Interviewer: What is the target?

Designer: The transcriptional regulator CitT from Halalkalibacterium halodurans. The site is a mostly helical surface bordered by loops and a strand.

Interviewer: The target sequence is: MTKLYKVLIIEDDFRVAQIQEQMVNDHPYFHVISTCRTGGEALDYLSEKAAALDLILLDVYIPDVKGLELLWAIREKFRDVDIMMVTAAKEVDTVQEALRGGIIDYLLKPVQKEVLHQRLDAYVQKRELFGERRQVSQEELDQLRQVQVRVQVGETPLPKGIDRLTLEKVVNALEEAETQGLTAMEGARLIGASRSTVRRYFEYLIHTKKAKAEVNYGDVGRPERRYFLC

The starting nanobody is: EVQLVESGGGLVQPGGSLTLSCAASGFTFSRYALAWYRQAPGKKRELVAGITSGGSTIYMDSVKGRFTISRDNAKNSVYLQMNSLRAEDTAVYYCAAFGPYDYELDFDYWGQGTLVTVSS

In silico complex, binder last:
Amino acid sequence: MTKLYKVLIIEDDFRVAQIQEQMVNDHPYFHVISTCRTGGEALDYLSEKAAALDLILLDVYIPDVKGLELLWAIREKFRDVDIMMVTAAKEVDTVQEALRGGIIDYLLKPVQKEVLHQRLDAYVQKRELFGERRQVSQEELDQLRQVQVRVQVGETPLPKGIDRLTLEKVVNALEEAETQGLTAMEGARLIGASRSTVRRYFEYLIHTKKAKAEVNYGDVGRPERRYFLC
Amino acid sequence: EVQLVESGGGLVQPGGSLTLSCAASGFTFSRYALAWYRQAPGKKRELVAGITSGGSTIYMDSVKGRFTISRDNAKNSVYLQMNSLRAEDTAVYYCAAFGPYDYELDFDYWGQGTLVTVSS
């Protein structure tokens, strides 16, 4: 039995709010229970009803709100409600600040129903990973990261010779290596693949600007290429 | 054919009350957002109150707490209860319906309007 998730929309434009409500309500597992036009209305609503909510769709441009002040006010007082940004605000500083606020996603207007539903599906998958558990394993946490990476990157086709599961293993290995980085040999041992395979994945990440390489000289003067996440 | 027919306007003294009604036909009422707009002489038409297909409401600041929008999907009707009326509320009030889901709407429907006059 799948939970019906309750949604609050915070949007000052009545027509946009109607469109968003219909998109959300067309999803079998989500239902909009209210729409607020201002930050004051939203905070008043949350003070009485936050326990009944799962998810907020939040616009940055709300009449009585400066910048992301509403996001931070919600985070201070209503920590159990998840927030997805749905907004025309595309400035890098705004996006970065919102991400620091622990939002689950950032969608730029205009939003297509198919894109919104894909992100709502990812939200359900994340919630189901935790279920009613009291503890999580490292593998479950890694699955959560895998869902976020897929959503953030989109479903871009991978080139021939690049497998998505192996790519995820390579990215995870580079993340665990942090500032040390990895050589192709070290990556091969960690992942259980050939050196040439791992180097192909590292070079793909460099070409897509998600990794970098540095050349280090070893004890015997032989250059050694080390790879790092960007 | 789509029709929106307003009623309930009239002359009322300051502090009085009126209920506007709008009867709709020709479309699937429950799928549309409904709204009341008003236009005072020499002024632009402005949104007074709206109600989404899901029942969420919005109000302009000057009427909040005084006006209440509601809908009855069984009767294909939307209502505006106006309390504590002021002279500034004098206007022609229009019922409007907005299509269910179409980002580029050709489906804005409007009534002919009903006059509300607030005067001593």

Designer: Numbering runs sequentially along each chain, without an antibody scheme. All structures and binding outcomes here are computed, not measured.

Interviewer: What does E104R do in the nanobody's CDR3?

Designer: The starting design has no reliable pose, so E104 has no assignable partners. The mutant's predicted binding is equally poor. It also fails to settle, and the start remains our template, the best design so far.

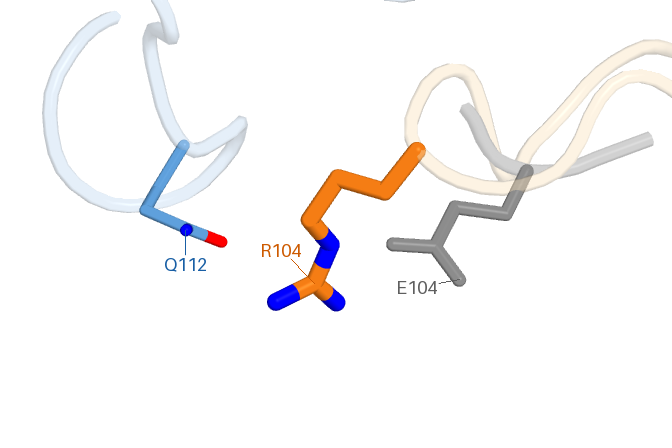
E104R near target Q112, with the old side chain gray, the new one orange and target residues blue. The close-ups each come from a single predicted structure, whose polar contacts are dashed; a bond that most other predictions lack is treated as absent in the text.

Interviewer: And S56T and I58F in CDR2, with A97R and E104S in CDR3?

Designer: From that unplaced template, the modelled interface improves greatly, and all four carry forward. T56 hydrogen-bonds to target E21 and rests against T35, while F58 lies against target D13, F14, A17 and R37. Binder R97 and S104 make no lasting contact. The aromatic ring may anchor CDR2, but no substitution is isolated.

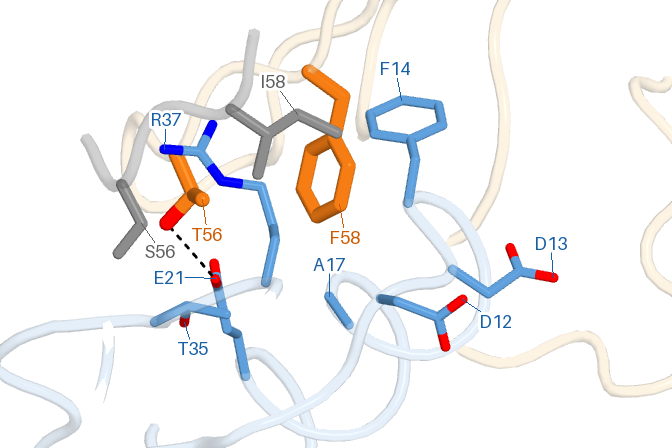
I58F and S56T with target F14, A17, E21, T35 and R37.

Interviewer: What about D102K and S104K in CDR3?

Designer: D102 only grazes target I19, and S104 has no partner. The predicted loss is large. K102 still grazes and K104 stays free, but binder Y103 loses its packing against target I19 and P110. Added positive charge may unsettle the loop.

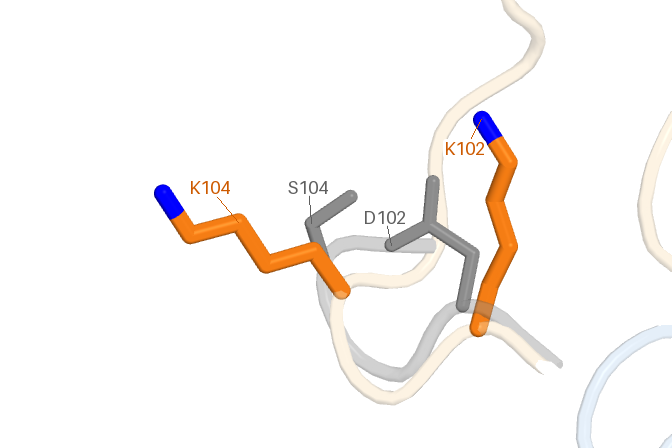
D102K and S104K, with the old binder overlaid on the new pose.

Interviewer: And D102G with S104R?

Designer: These replace the same peripheral residues, and the mutant is predicted to bind far worse. G102 has no stable contact, and R104 skims target E176. Binder L105 gains target I19, but binder S53 loses its hydrogen bond to target Q22. Glycine's flexibility or arginine's charge could be responsible.

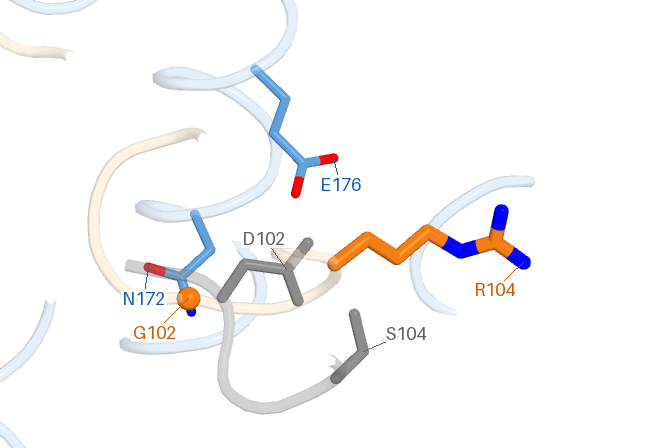
S104R and D102G, overlaid on the new pose, with target N172 and E176.

Interviewer: What does Y103F do in CDR3?

Designer: Y103 sits against target I19, P110 and V111. Without its hydroxyl, predicted binding is about the same, so the template stays. F103 meets target I19 and Q112, while binder G26 and R31 gain contacts toward the target's C-terminal end. The hydroxyl seems dispensable.

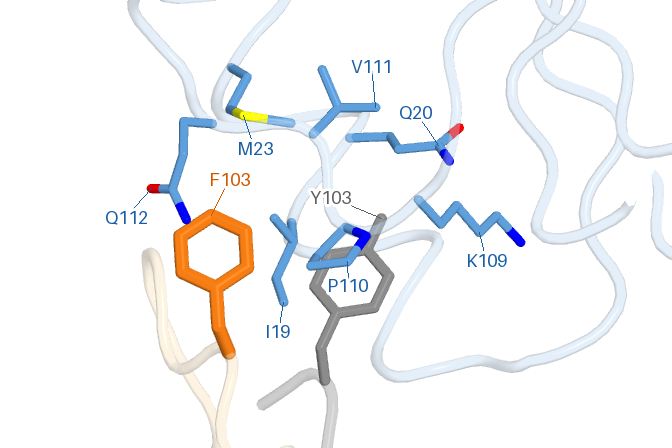
Y103F among target I19, P110, V111 and Q112.

Interviewer: How about F58R with D102S?

Designer: F58 covers the patch around target F14, and D102 brushes target I19. The modelled interface deteriorates sharply, leaving no dependable pose. A flexible, charged arginine probably replaces the ring badly, especially beside target R37, though both substitutions arrive together.

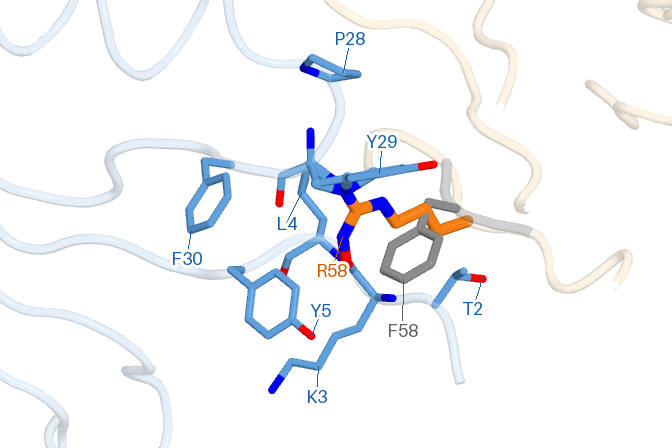
F58R, overlaid on the new pose, with target L4, Y5, Y29 and F30.

Interviewer: And P100K with D102S?

Designer: In CDR3, P100 leans on target Q22, while D102 has its light contact. This mutant is less likely to bind, by the model. K100 reaches target E175 instead, S102 still brushes target I19, and binder Y103 adds target M23. Proline's rigidity may help shape the loop.

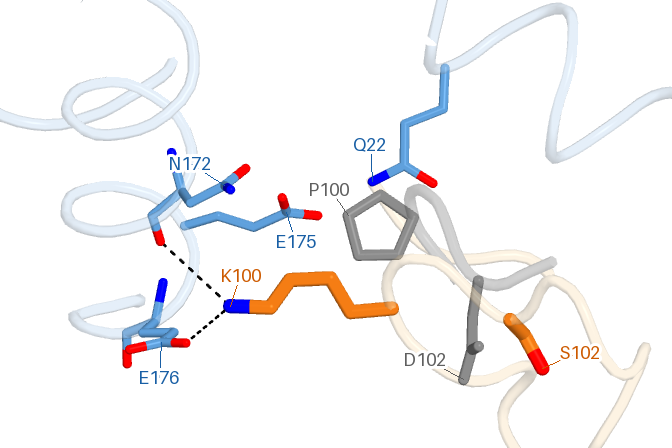
P100K and D102S, overlaid on the new pose, with target Q22 and E175.

Interviewer: What of M60A, D102S and Y103W?

Designer: Framework M60 has no steady partner, D102 skims target I19, and Y103 contacts target I19, P110 and V111. There is a slight predicted gain, making this the template. W103 keeps those partners, adds target V16 and K109, and hydrogen-bonds to the V111 backbone. Binder A60 and S102 add no contacts, and binder L47 replaces T52 against target F14. The larger indole, with its NH donor, plausibly suits this patch, but cannot take sole credit.

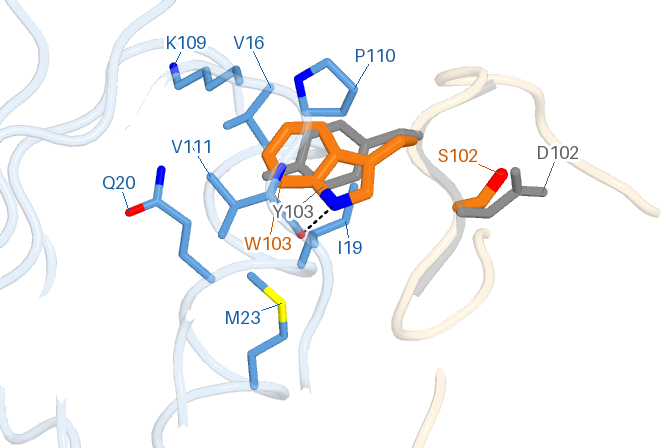
Y103W and D102S with target V16, I19, K109, P110 and V111.

Interviewer: What happens with S104T?

Designer: S104 has no regular contact. The prediction hardly moves, and the template stands. T104 meets target L165, E168 and K169, and binder R31 and R97 form salt bridges with target E175 and E176. However, R31 gives up target D26 and binder L47 leaves target F14, so the changes may cancel.

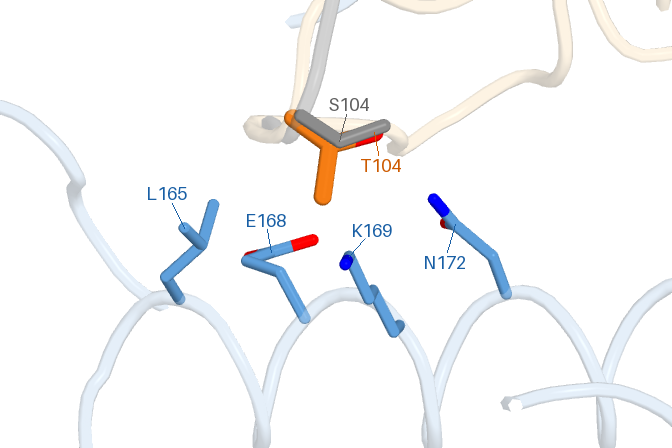
S104T, overlaid on the new pose, with target L165, E168 and K169.

Interviewer: And A35D, F58Y and G99N, one in each CDR?

Designer: A35 and F58 both press against target F14, while G99 grazes target Q18. The result is a large predicted loss, with no trustworthy pose. Burying aspartate's charge against a hydrophobic ring is a likely cause, although the other substitutions may contribute.

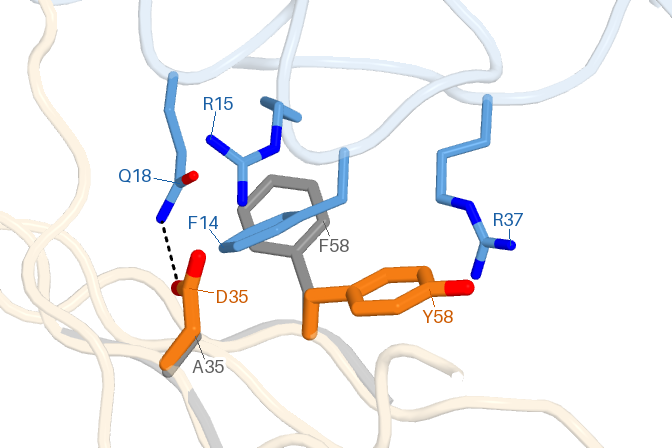
F58Y and A35D, overlaid on the new pose, with target F14, R15, Q18 and R37.

Interviewer: What about F58Y with T28D and S104E?

Designer: F58 touches target D12, D13, F14, A17 and R37; neither T28, in CDR1, nor S104 has a steady partner. The modelled interface improves slightly, and all three enter the template. Y58 retains only target F14, D28 and E104 stay free, and binder R31 gains target Q22. The contacts don't readily explain the gain, but tyrosine is evidently tolerated.

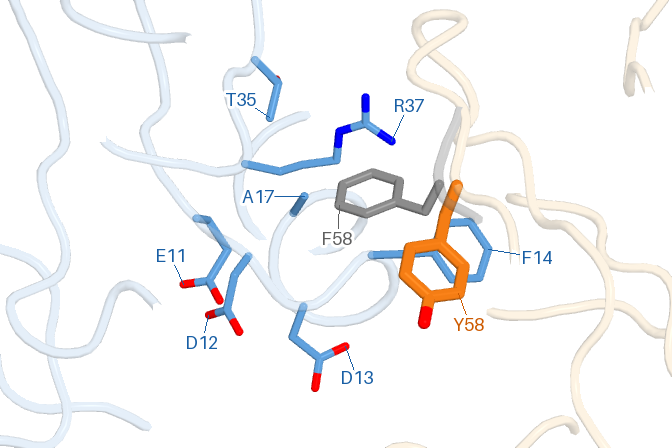
F58Y beside target D12, D13, F14, A17 and R37.

Interviewer: And D28T, S30D and E104Q?

Designer: Of the old residues, only S30 in CDR1 reaches the target, brushing its Q22. The mutant is predicted to bind slightly worse. D30 makes the same glancing contact and the others make none, so the contacts offer no explanation.

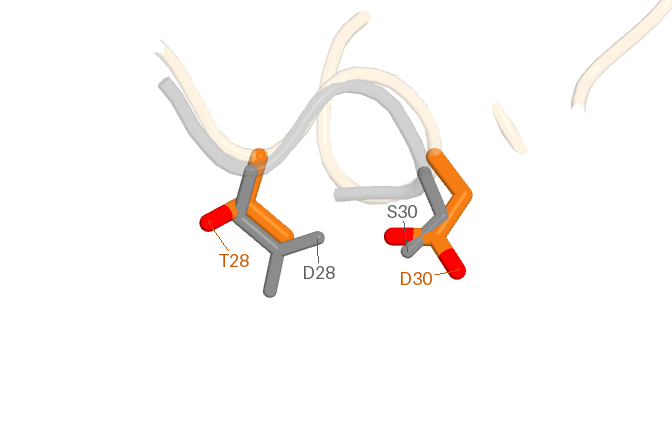
S30D and D28T in the binder.

Interviewer: Suppose D28T and E104Q come with S102T?

Designer: S102 skims target I19, and the two acids are unpartnered. A slight predicted loss follows. T102 behaves like serine, T28 and Q104 remain free, and binder Y58 gains target D12. This mutant and the previous one remove the same acids, hinting at a weak electrostatic effect.

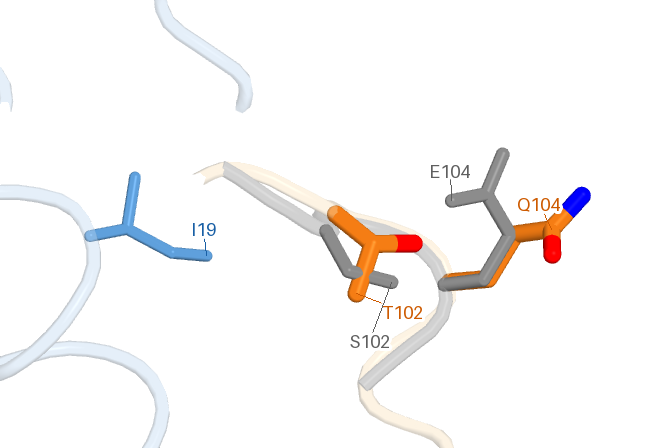
S102T and E104Q with target I19.

Interviewer: How do T57D and S102L fare?

Designer: In CDR2, T57's backbone hydrogen-bonds to target R37; S102 just reaches target I19. By the model, binding becomes far less likely. The pose shifts: L102 nestles against target I19 and M23, but D57 merely grazes target R37, and binder R31 and S53 lose hydrogen bonds to target Q18 and Q22, respectively. Either leucine's bulk or the new aspartate may pull the binder out of register.

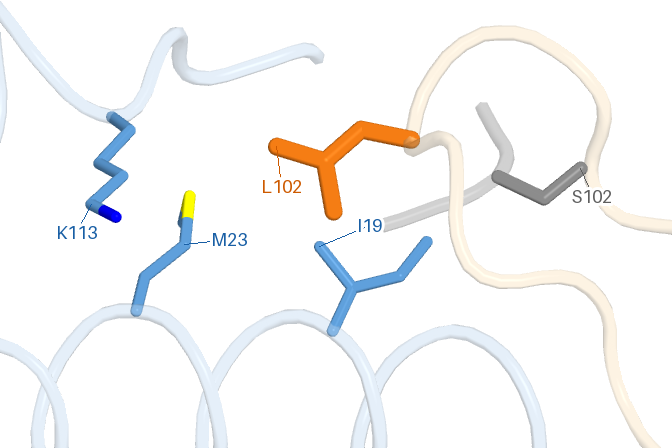
S102L, overlaid on the new pose, with target I19, M23 and K113.

Interviewer: And Y32H with E104Y?

Designer: Y32, in CDR1, lightly touches target Q18, and E104 has no partner. The modelled interface deteriorates. H32 keeps that light touch and Y104 finds nothing stable, but binder S53 loses its hydrogen bond to target Q22, suggesting an indirect effect on loop positioning.

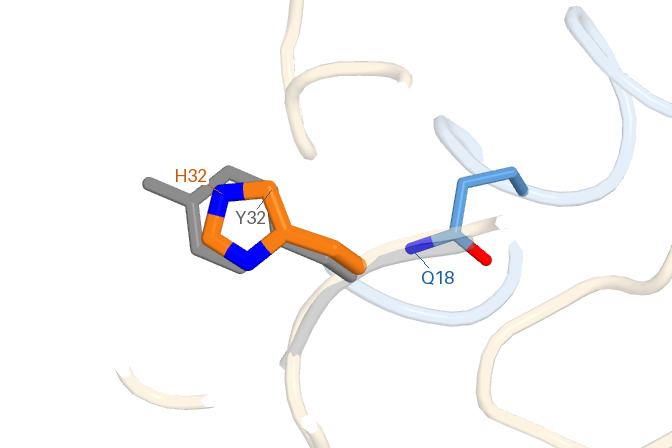
Y32H near target Q18.

Interviewer: Which design is best overall?

Designer: The template carrying T28D, S56T, I58Y, M60A, A97R, D102S and Y103W, with position 104 back to glutamate. It is predicted to bind far better than the start, with a confidently modelled interface.

Its sequence is: EVQLVESGGGLVQPGGSLTLSCAASGFDFSRYALAWYRQAPGKKRELVAGITSGGTTYYADSVKGRFTISRDNAKNSVYLQMNSLRAEDTAVYYCARFGPYSWELDFDYWGQGTLVTVSS

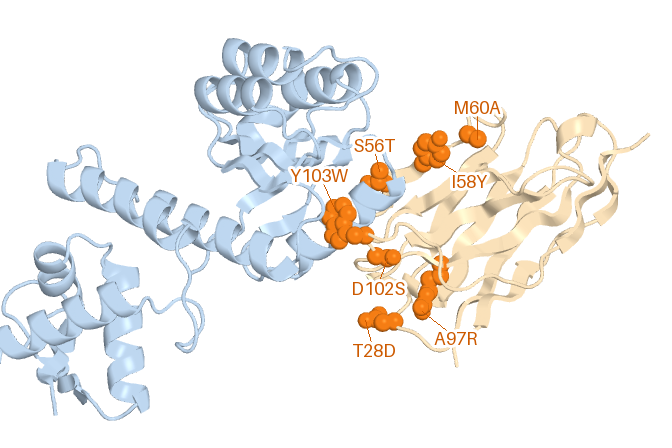
The final complex, with the target pale blue, the binder pale orange and side chains that differ from the start as orange spheres.

Interviewer: So what does this target want from a binder?

Designer: The predictions favor nonpolar packing ringed by hydrogen bonds. Around target F14, they favor a binder with small A35, phenylalanine or tyrosine at 58, and F107. Along target R15, V16 and I19, the binder supplies F98, L105 and an aromatic at 103, where tryptophan also bonds to the target backbone.

At the polar edge, binder T52 and T56 bond to target E21, S53 to target Q18 and Q22, and the T57 backbone to target R37. Binder R31 and Y101 engage target D26.

The predictions also favor keeping the binder's P100, a small residue such as serine at 102, and perhaps acids at 28 and 104. Judging from combined substitutions, they disfavor charge at 35 or 58, added positive charge at 100, 102 or 104, and new packing that costs the hydrogen bonds to target Q18 and Q22.